A binder for this bacterial response regulator faces a mixed surface. Greasy helical side chains lie among acidic, basic and polar ones, with loops close by. The chemical problem is to cover the nonpolar atoms without leaving charges or hydrogen-bonding groups buried and unpaired.

The target sequence: MASKILYIEDNPYAVQLVRDVMEIYGYELIEAYDGLTGVAVAARERPDLILMDINLPGIDGLEATSRLKASPELSYIPVIAVTANTSYGDRQRCIEAGCDGYVPKPVSIRDLMDTVRAFLVGIPSDTKTASPAPSSASASAFSAQK

The starting binder, a 74-residue minibinder: DDEWEILVEILKRLLRRLLKNGDSREEIEVNLYDQVYYAVYYVLDTKDEERRRKMQKKLEKIIEELMEELKKQQ

Computed backbone of the complex, before any changes:
């Protein structure tokens, strides 16, 4: 069965774009359009990976991530932040909320899919075991974004 | 490059979905142009306005070709 990716994003054009990209690469996309719904869908569907837009209506993506990581049943799911903000403070807030990776907007299709693939295939396992050390996937995603 | 071919396939998929919805030709065309606009800013490097404009024009030309192909099939 194809890996299931949950995209939490309120812009329907972004959701449609990412869905098509994922399907072309052989992944199934499910979506949620706000943070609270995203947490509920994650609990119900148990996706293999979550793409979390940070700017969401209701609870924002950082709060949604914190709730996912606080749940013992969901904390194992990799959460990759997708955001227009690339400042050091924004990256630190993503790390503190428990994000496992980070992809800036505008999204390179190659960088997005490389990041997703790395987390689904389990390349560097020390970042996917929910270690409190800085995420090496975040470092890899940051270096790939040059 | 690979991103170009992916973007073209995305436009074709959008067209198929809009046809299933029963949208009018005008509604389909508007949605295809909106998706091109979003894809250019969501996927392409926005720092290079000339490259962005050239890519947008290429994608818009593909929309015209797809709409002409749709017309021939009806």
């Amino acid at each position: 069965m194809a890996s299931k990716i949950l995209y939490i994003e309120d812009n329907p054009y972004a959701v449609q774009l990412v869905r098509d990209v994922m399907e072309i690469y052989g992944y199934e996309l499910i979506e949620a359009y706000d943070g609270l719904t995203g947490v509920a869908v994650a609990a119900r569907e148990r996706p293999d990976l979550i793409l979390m837009d940070i700017n969401l209506p209701g609870i924002d993506g950082l709060e949604a991530t914190s709730r996912l990581k606080a749940s013992p049943e969901l904390s194992y799911i990799p959460v990759i932040a997708v955001t227009a903000n690339t400042s050091y403070g924004d990256r630190q807030r993503c790390i503190e909320a428990g994000c496992d990776g980070y992809v800036p907007k505008p999204v390179s299709i190659r960088d997005l899919m490389d990041t997703v693939r790395a987390f689904l295939v389990g390349i560097p396992s020390d970042t996917k075991t929910a270690s409190p050390a800085p995420s090496s996937a975040s470092a890899s995603a940051f270096s790939a974004q040059k | 490059d690979d991103e170009w071919e992916i973007l073209v396939e995305i436009l074709k998929r959008l067209l198929r979905r809009l046809l299933k919805n029963g949208d009018s030709r005008e509604e389909i065309e508007v949605n295809l142009y909106d998706q091109v606009y979003y894809a250019v800013y969501y996927v392409l490097d926005t720092k290079d306005e000339e490259r962005r404009r050239k890519m947008q024009k290429k994608l818009e030309k593909i929309i015209e070709e797809l709409m002409e192909e749709l017309k021939k099939q009806q």

Every structure and binding effect described here is predicted by computation, not measured. A script chooses the replacements, and each step is compared with the best design so far.

## Step 1: R17→M

Binder R17, in helix 1, becomes methionine. The starting design has no reliable placement on the target, so its residues have no assignable contacts. The replacement is predicted to destabilize the complex. The variant also lacks a reliable placement, leaving the loss unexplained.

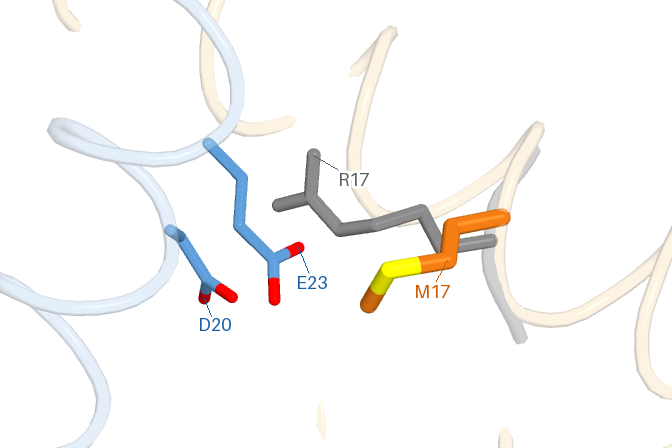
R17→M near target D20 and E23, with the old binder overlaid on the new pose: old side chain gray, new one orange, target residues blue. Here and below, any dashes link polar atoms that lie close in one sampled model; the description keeps to bonds found in a majority of the models.

## Step 2: R13→P, Q35→T, Y38→W

These replacements alter helices 1 and 2 of the starting binder. The result is a predicted loss, and the pose stays uncertain. Proline lacks a backbone NH and may disturb helix 1, but its effect cannot be separated from the others.

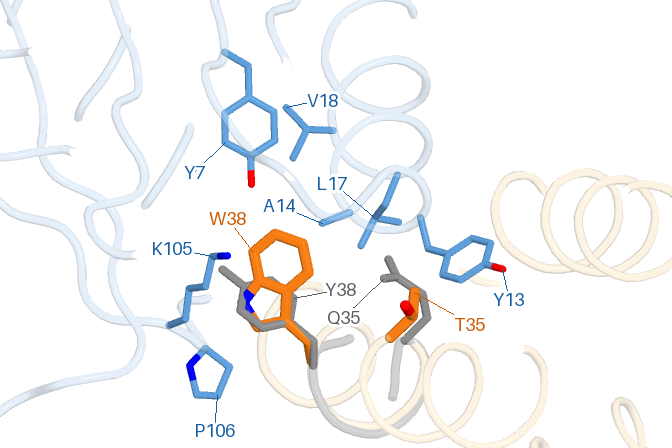
Y38→W and Q35→T near target Y13, A14 and L17, with the old binder overlaid on the new pose.

## Step 3: L7→P, I10→Y, L44→I

Binder helix 1 receives a proline and a large ring, and a loop leucine becomes its isomer. Together they are predicted to destabilize the complex. No dependable contacts emerge, though a helical proline is again a suspect.

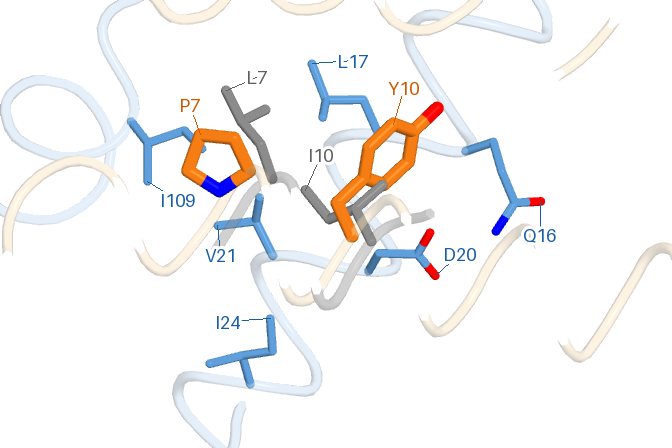
I10→Y and L7→P near target L17, D20, I24 and I109.

## Step 4: N31→D, Y41→I, V43→A

Binder helix 2 gains a negative charge and has two side chains reduced in size. A predicted loss follows. With the placement still unsettled, no contact accounts for it.

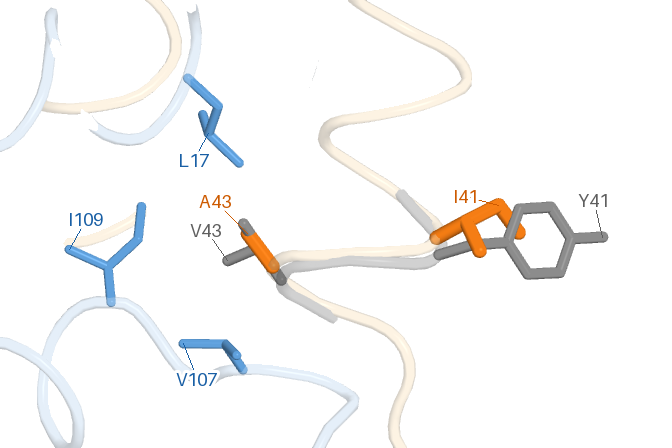
V43→A and Y41→I near target L17, V107 and I109.

## Step 5: L7→N, Y42→F

Binder position 7 turns polar, and position 42 gives up its hydroxyl. The pair is predicted to destabilize the complex. There is no trustworthy pose to interpret, and the starting design remains the best so far.

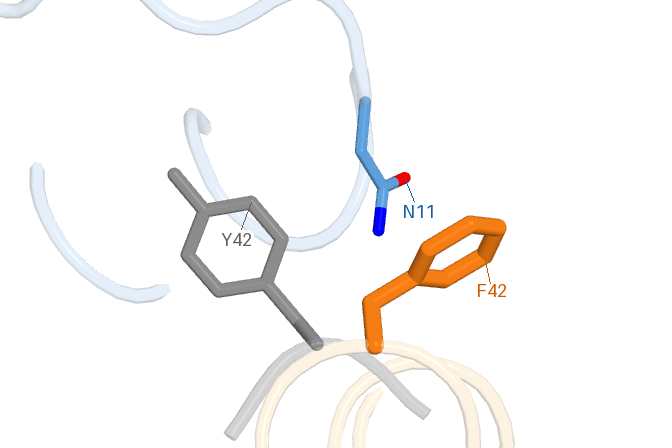
Y42→F near target N11, with the old binder overlaid on the new pose.

## Step 6: I10→A, R52→A

Binder I10 in helix 1 and R52 in helix 3 both shrink to alanine. The predicted gain is large, and both replacements are carried forward.

A defined pose appears. Binder A10 grazes target L17, D20 and I24, while A52 has no consistent target contact. A small residue at 10 may let the helices approach closely, and alanine also favors helix formation. Neither replacement is tested alone, so the credit is shared.

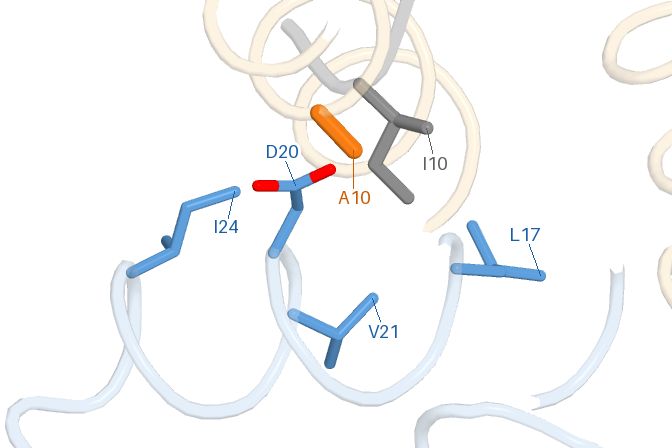
I10→A near target L17, D20, V21 and I24.

## Step 7: E9→F

Binder E9, in helix 1, rests against target I24. Phenylalanine here is predicted to destabilize the complex greatly, and the defined pose disappears. Although isoleucine is a nonpolar partner, a broad, rigid ring may not fit where the flexible glutamate does.

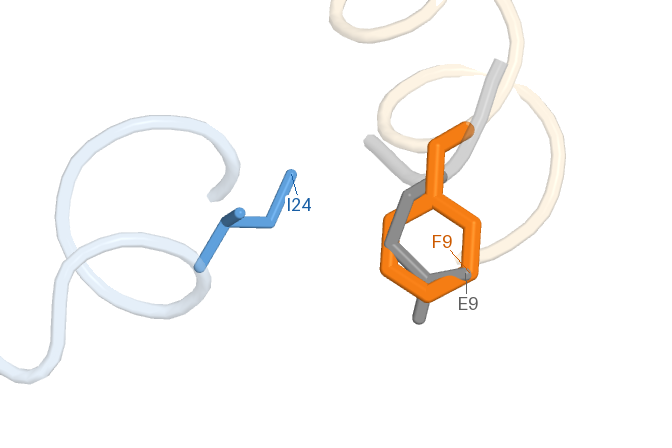
E9→F near target I24.

## Step 8: R13→L

Binder R13, in helix 1, lies against target D20 and I24 and forms a salt bridge with target E23. Leucine is predicted to stabilize the complex and is kept.

Binder L13 touches all three residues, without the ion pair. An exposed salt bridge often contributes little because water competes for both charges. Nonpolar cover for target I24, from a less flexible side chain, is plausibly worth more.

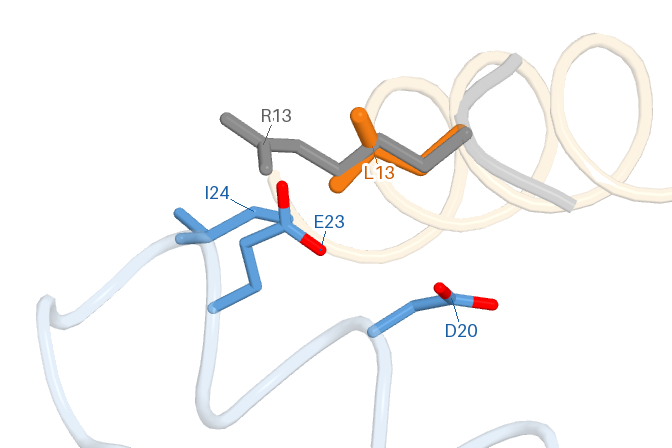
R13→L near target D20, E23 and I24.

## Step 9: E9→M, V43→T, L44→I

Binder E9 touches target I24, binder V43 in helix 2 touches target L17 and I109, and the loop residue L44 has no steady partner. The combination brings a predicted gain, and all three replacements are retained.

Binder M9 stays on target I24, T43 keeps only target I109, and I44 brushes target P106. Elsewhere, binder E3 reaches target S108, binder A39 meets target L17, and binder Y38 trades target L17 for N11. Methionine may suit position 9 by being nonpolar yet more pliable than phenylalanine, but its contribution is not isolated.

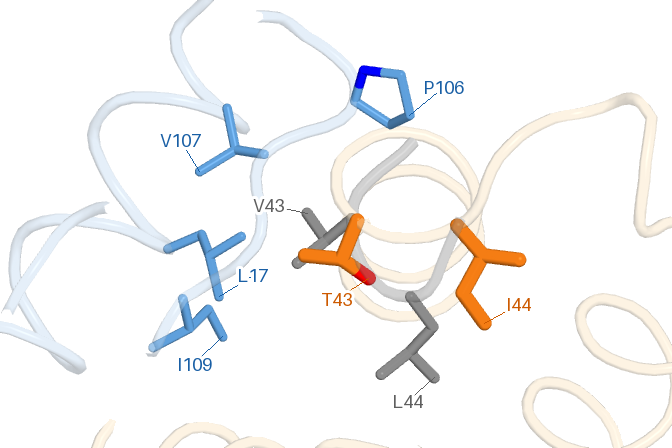
V43→T and L44→I near target L17, P106, V107 and I109.

## Step 10: I6→V, D34→P, Y42→F

Binder I6, in helix 1, contacts target I109. In helix 2, binder D34 touches and hydrogen-bonds to target Y13. Binder Y42 sits against target L17 and V107, hydrogen-bonds to target Y7, and pairs its backbone with that of V107.

The predicted loss is large, and no reliable pose survives. Shortening one nonpolar side chain and removing two polar groups could each contribute.

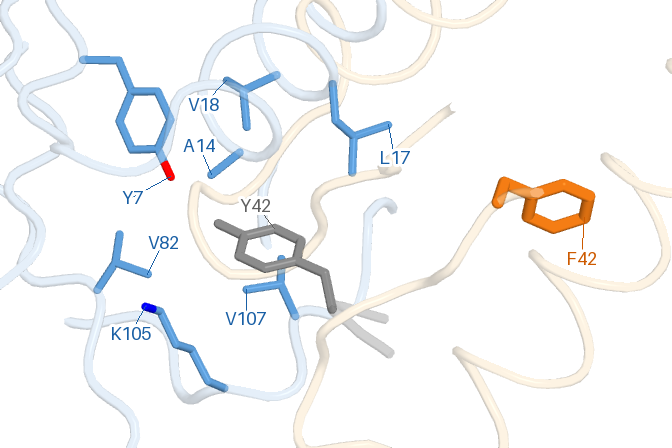
Y42→F near target Y7, L17 and V107, with the variant overlaid on the earlier design's pose.

## Step 11: L14→R, D34→P

Binder L14, in helix 1, leans on target Q16, and binder D34 hydrogen-bonds to target Y13. Replacing both is predicted to destabilize the complex severely.

Binder R14 gains a hydrogen bond to target Q16 and a salt bridge with target D20, but binder N31 loses its own bond to Q16. Binder P34 touches target Y13 without a hydrogen bond. The new polar contacts apparently do not repay the lost ones.

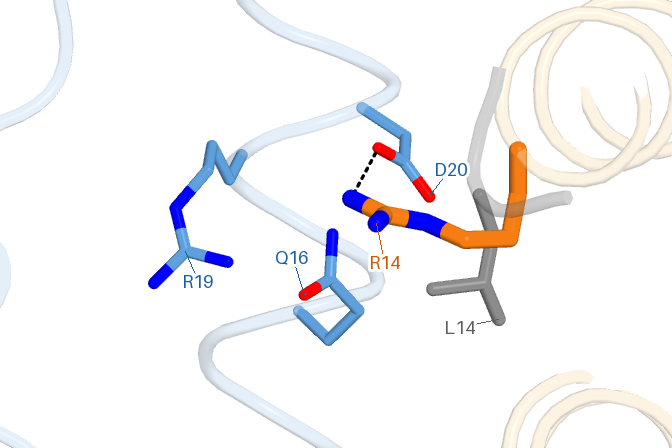
L14→R near target Q16, R19 and D20.

## Step 12: L13→V, D34→P

Binder L13 covers target D20, E23 and I24, while binder D34 engages target Y13. This pair produces a large predicted loss.

Binder V13 no longer reaches target E23, and P34 again lacks the hydrogen bond. Binder N31 and Q35 both lose their bonds to target Q16, suggesting that proline unsettles this stretch of helix 2.

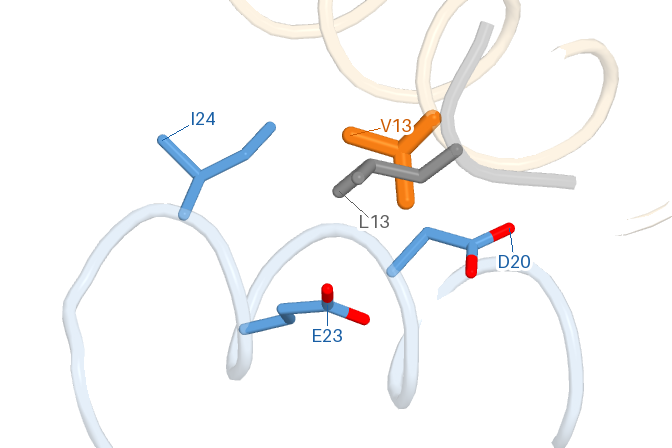
L13→V near target D20, E23 and I24.

## Step 13: L14→R

Binder L14, which rests on target Q16, now becomes arginine on its own. That is predicted to destabilize the complex strongly.

Binder R14 again pairs with target Q16 and D20, but here lies near the like charge of target R19. Binder N31 loses its bond to target Q16, and binder Q35 its bond to the backbone of target Y13. The long, charged side chain probably disturbs the surrounding polar network.

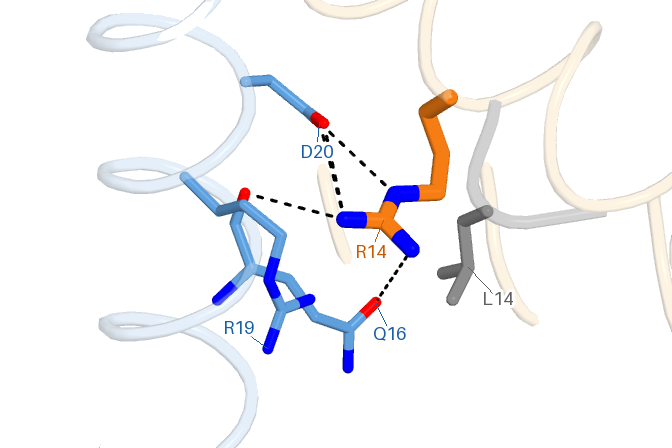
L14→R alone, near target Q16, R19 and D20.

## Step 14: Y42→F

This replacement removes just the hydroxyl of binder Y42, the residue that hydrogen-bonds to target Y7 and lies against target L17 and V107. A large predicted loss results, with no dependable pose. The bond to Y7 likely helps position the ring between the target's helix and loop.

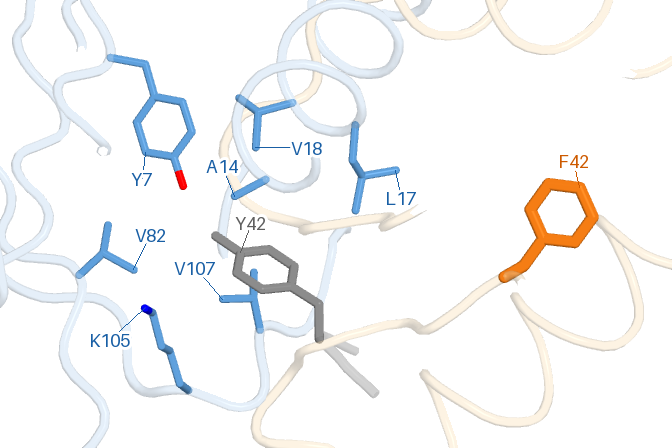
Y42→F near target Y7, L17, V18 and V107, with the variant overlaid on the earlier design's pose.

## Step 15: L13→V

Binder L13, in contact with target D20, E23 and I24, is shortened to valine. Predicted stability is essentially unchanged, and leucine stays.

Binder V13 still covers target D20 and I24, while binder R17 gains a salt bridge with target E23. Either aliphatic residue seems adequate, which points to D34→P as the main cause of the loss in step 12.

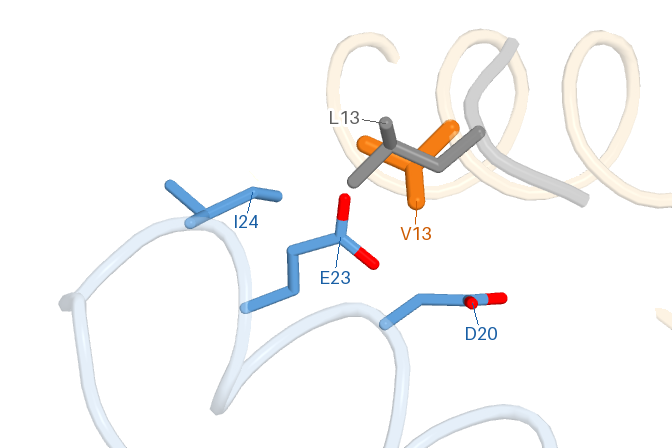
L13→V alone, near target D20, E23 and I24.

## Step 16: L14→R, Y42→F, E69→D

Binder L14 touches target Q16, binder Y42 engages target Y7, L17 and V107, and binder E69 in helix 3 has no regular target partner. The combination is predicted to destabilize the complex.

Binder F42 keeps its packing and backbone bond and adds target V18, but loses the bond to target Y7. Binder R14 sits between target D20 and R19, and D69 stays off the interface. A pose is thus possible without the hydroxyl. The contacts do not explain why this loss is smaller than with L14→R or Y42→F alone.

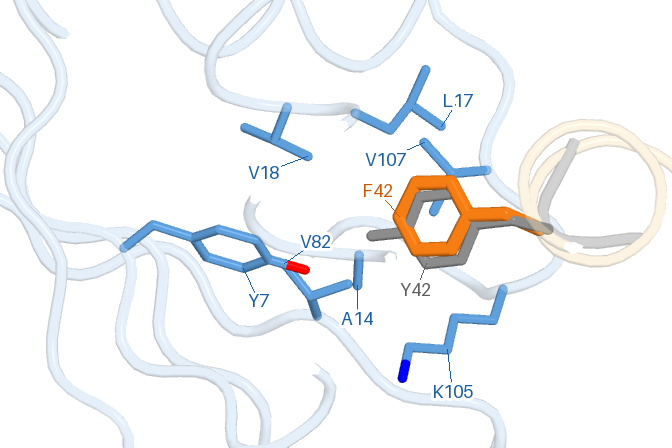
Y42→F near target Y7, L17, V18 and V107.

## What this target wants

The best design overall comes from step 9 and carries E9→M, I10→A, R13→L, V43→T, L44→I and R52→A. It has a confidently modelled interface and a large predicted gain over the start.

Its sequence: DDEWEILVMALKLLLRRLLKNGDSREEIEVNLYDQVYYAVYYTIDTKDEERARKMQKKLEKIIEELMEELKKQQ

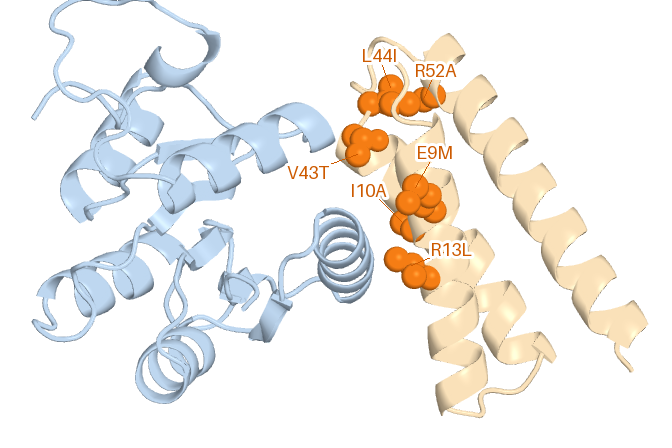
The final complex, with the target pale blue, the binder pale orange and side chains that differ from the start as orange spheres.

On binder helix 1, the predictions favor an aliphatic residue at 13, leucine or valine, over target D20 and I24, and leucine at 14 against target Q16. Flexible methionine at 9 and small alanine at 10 also appear suitable, though each arrives with other replacements. Binder I6 and L7, with T43 from helix 2, cover target I109, while binder E3 hydrogen-bonds to the backbone of target I109 and R110.

On helix 2, the predictions favor tyrosine at 42, which combines nonpolar packing with a hydrogen bond to target Y7. They also favor keeping the polar set of binder N31, D34 and Q35 against target Y13 and Q16.

They disfavor phenylalanine at binder positions 9 and 42, arginine at 13 and 14, and probably proline within the helices. Here, close nonpolar fit and intact hydrogen bonds are predicted to matter more than an added salt bridge.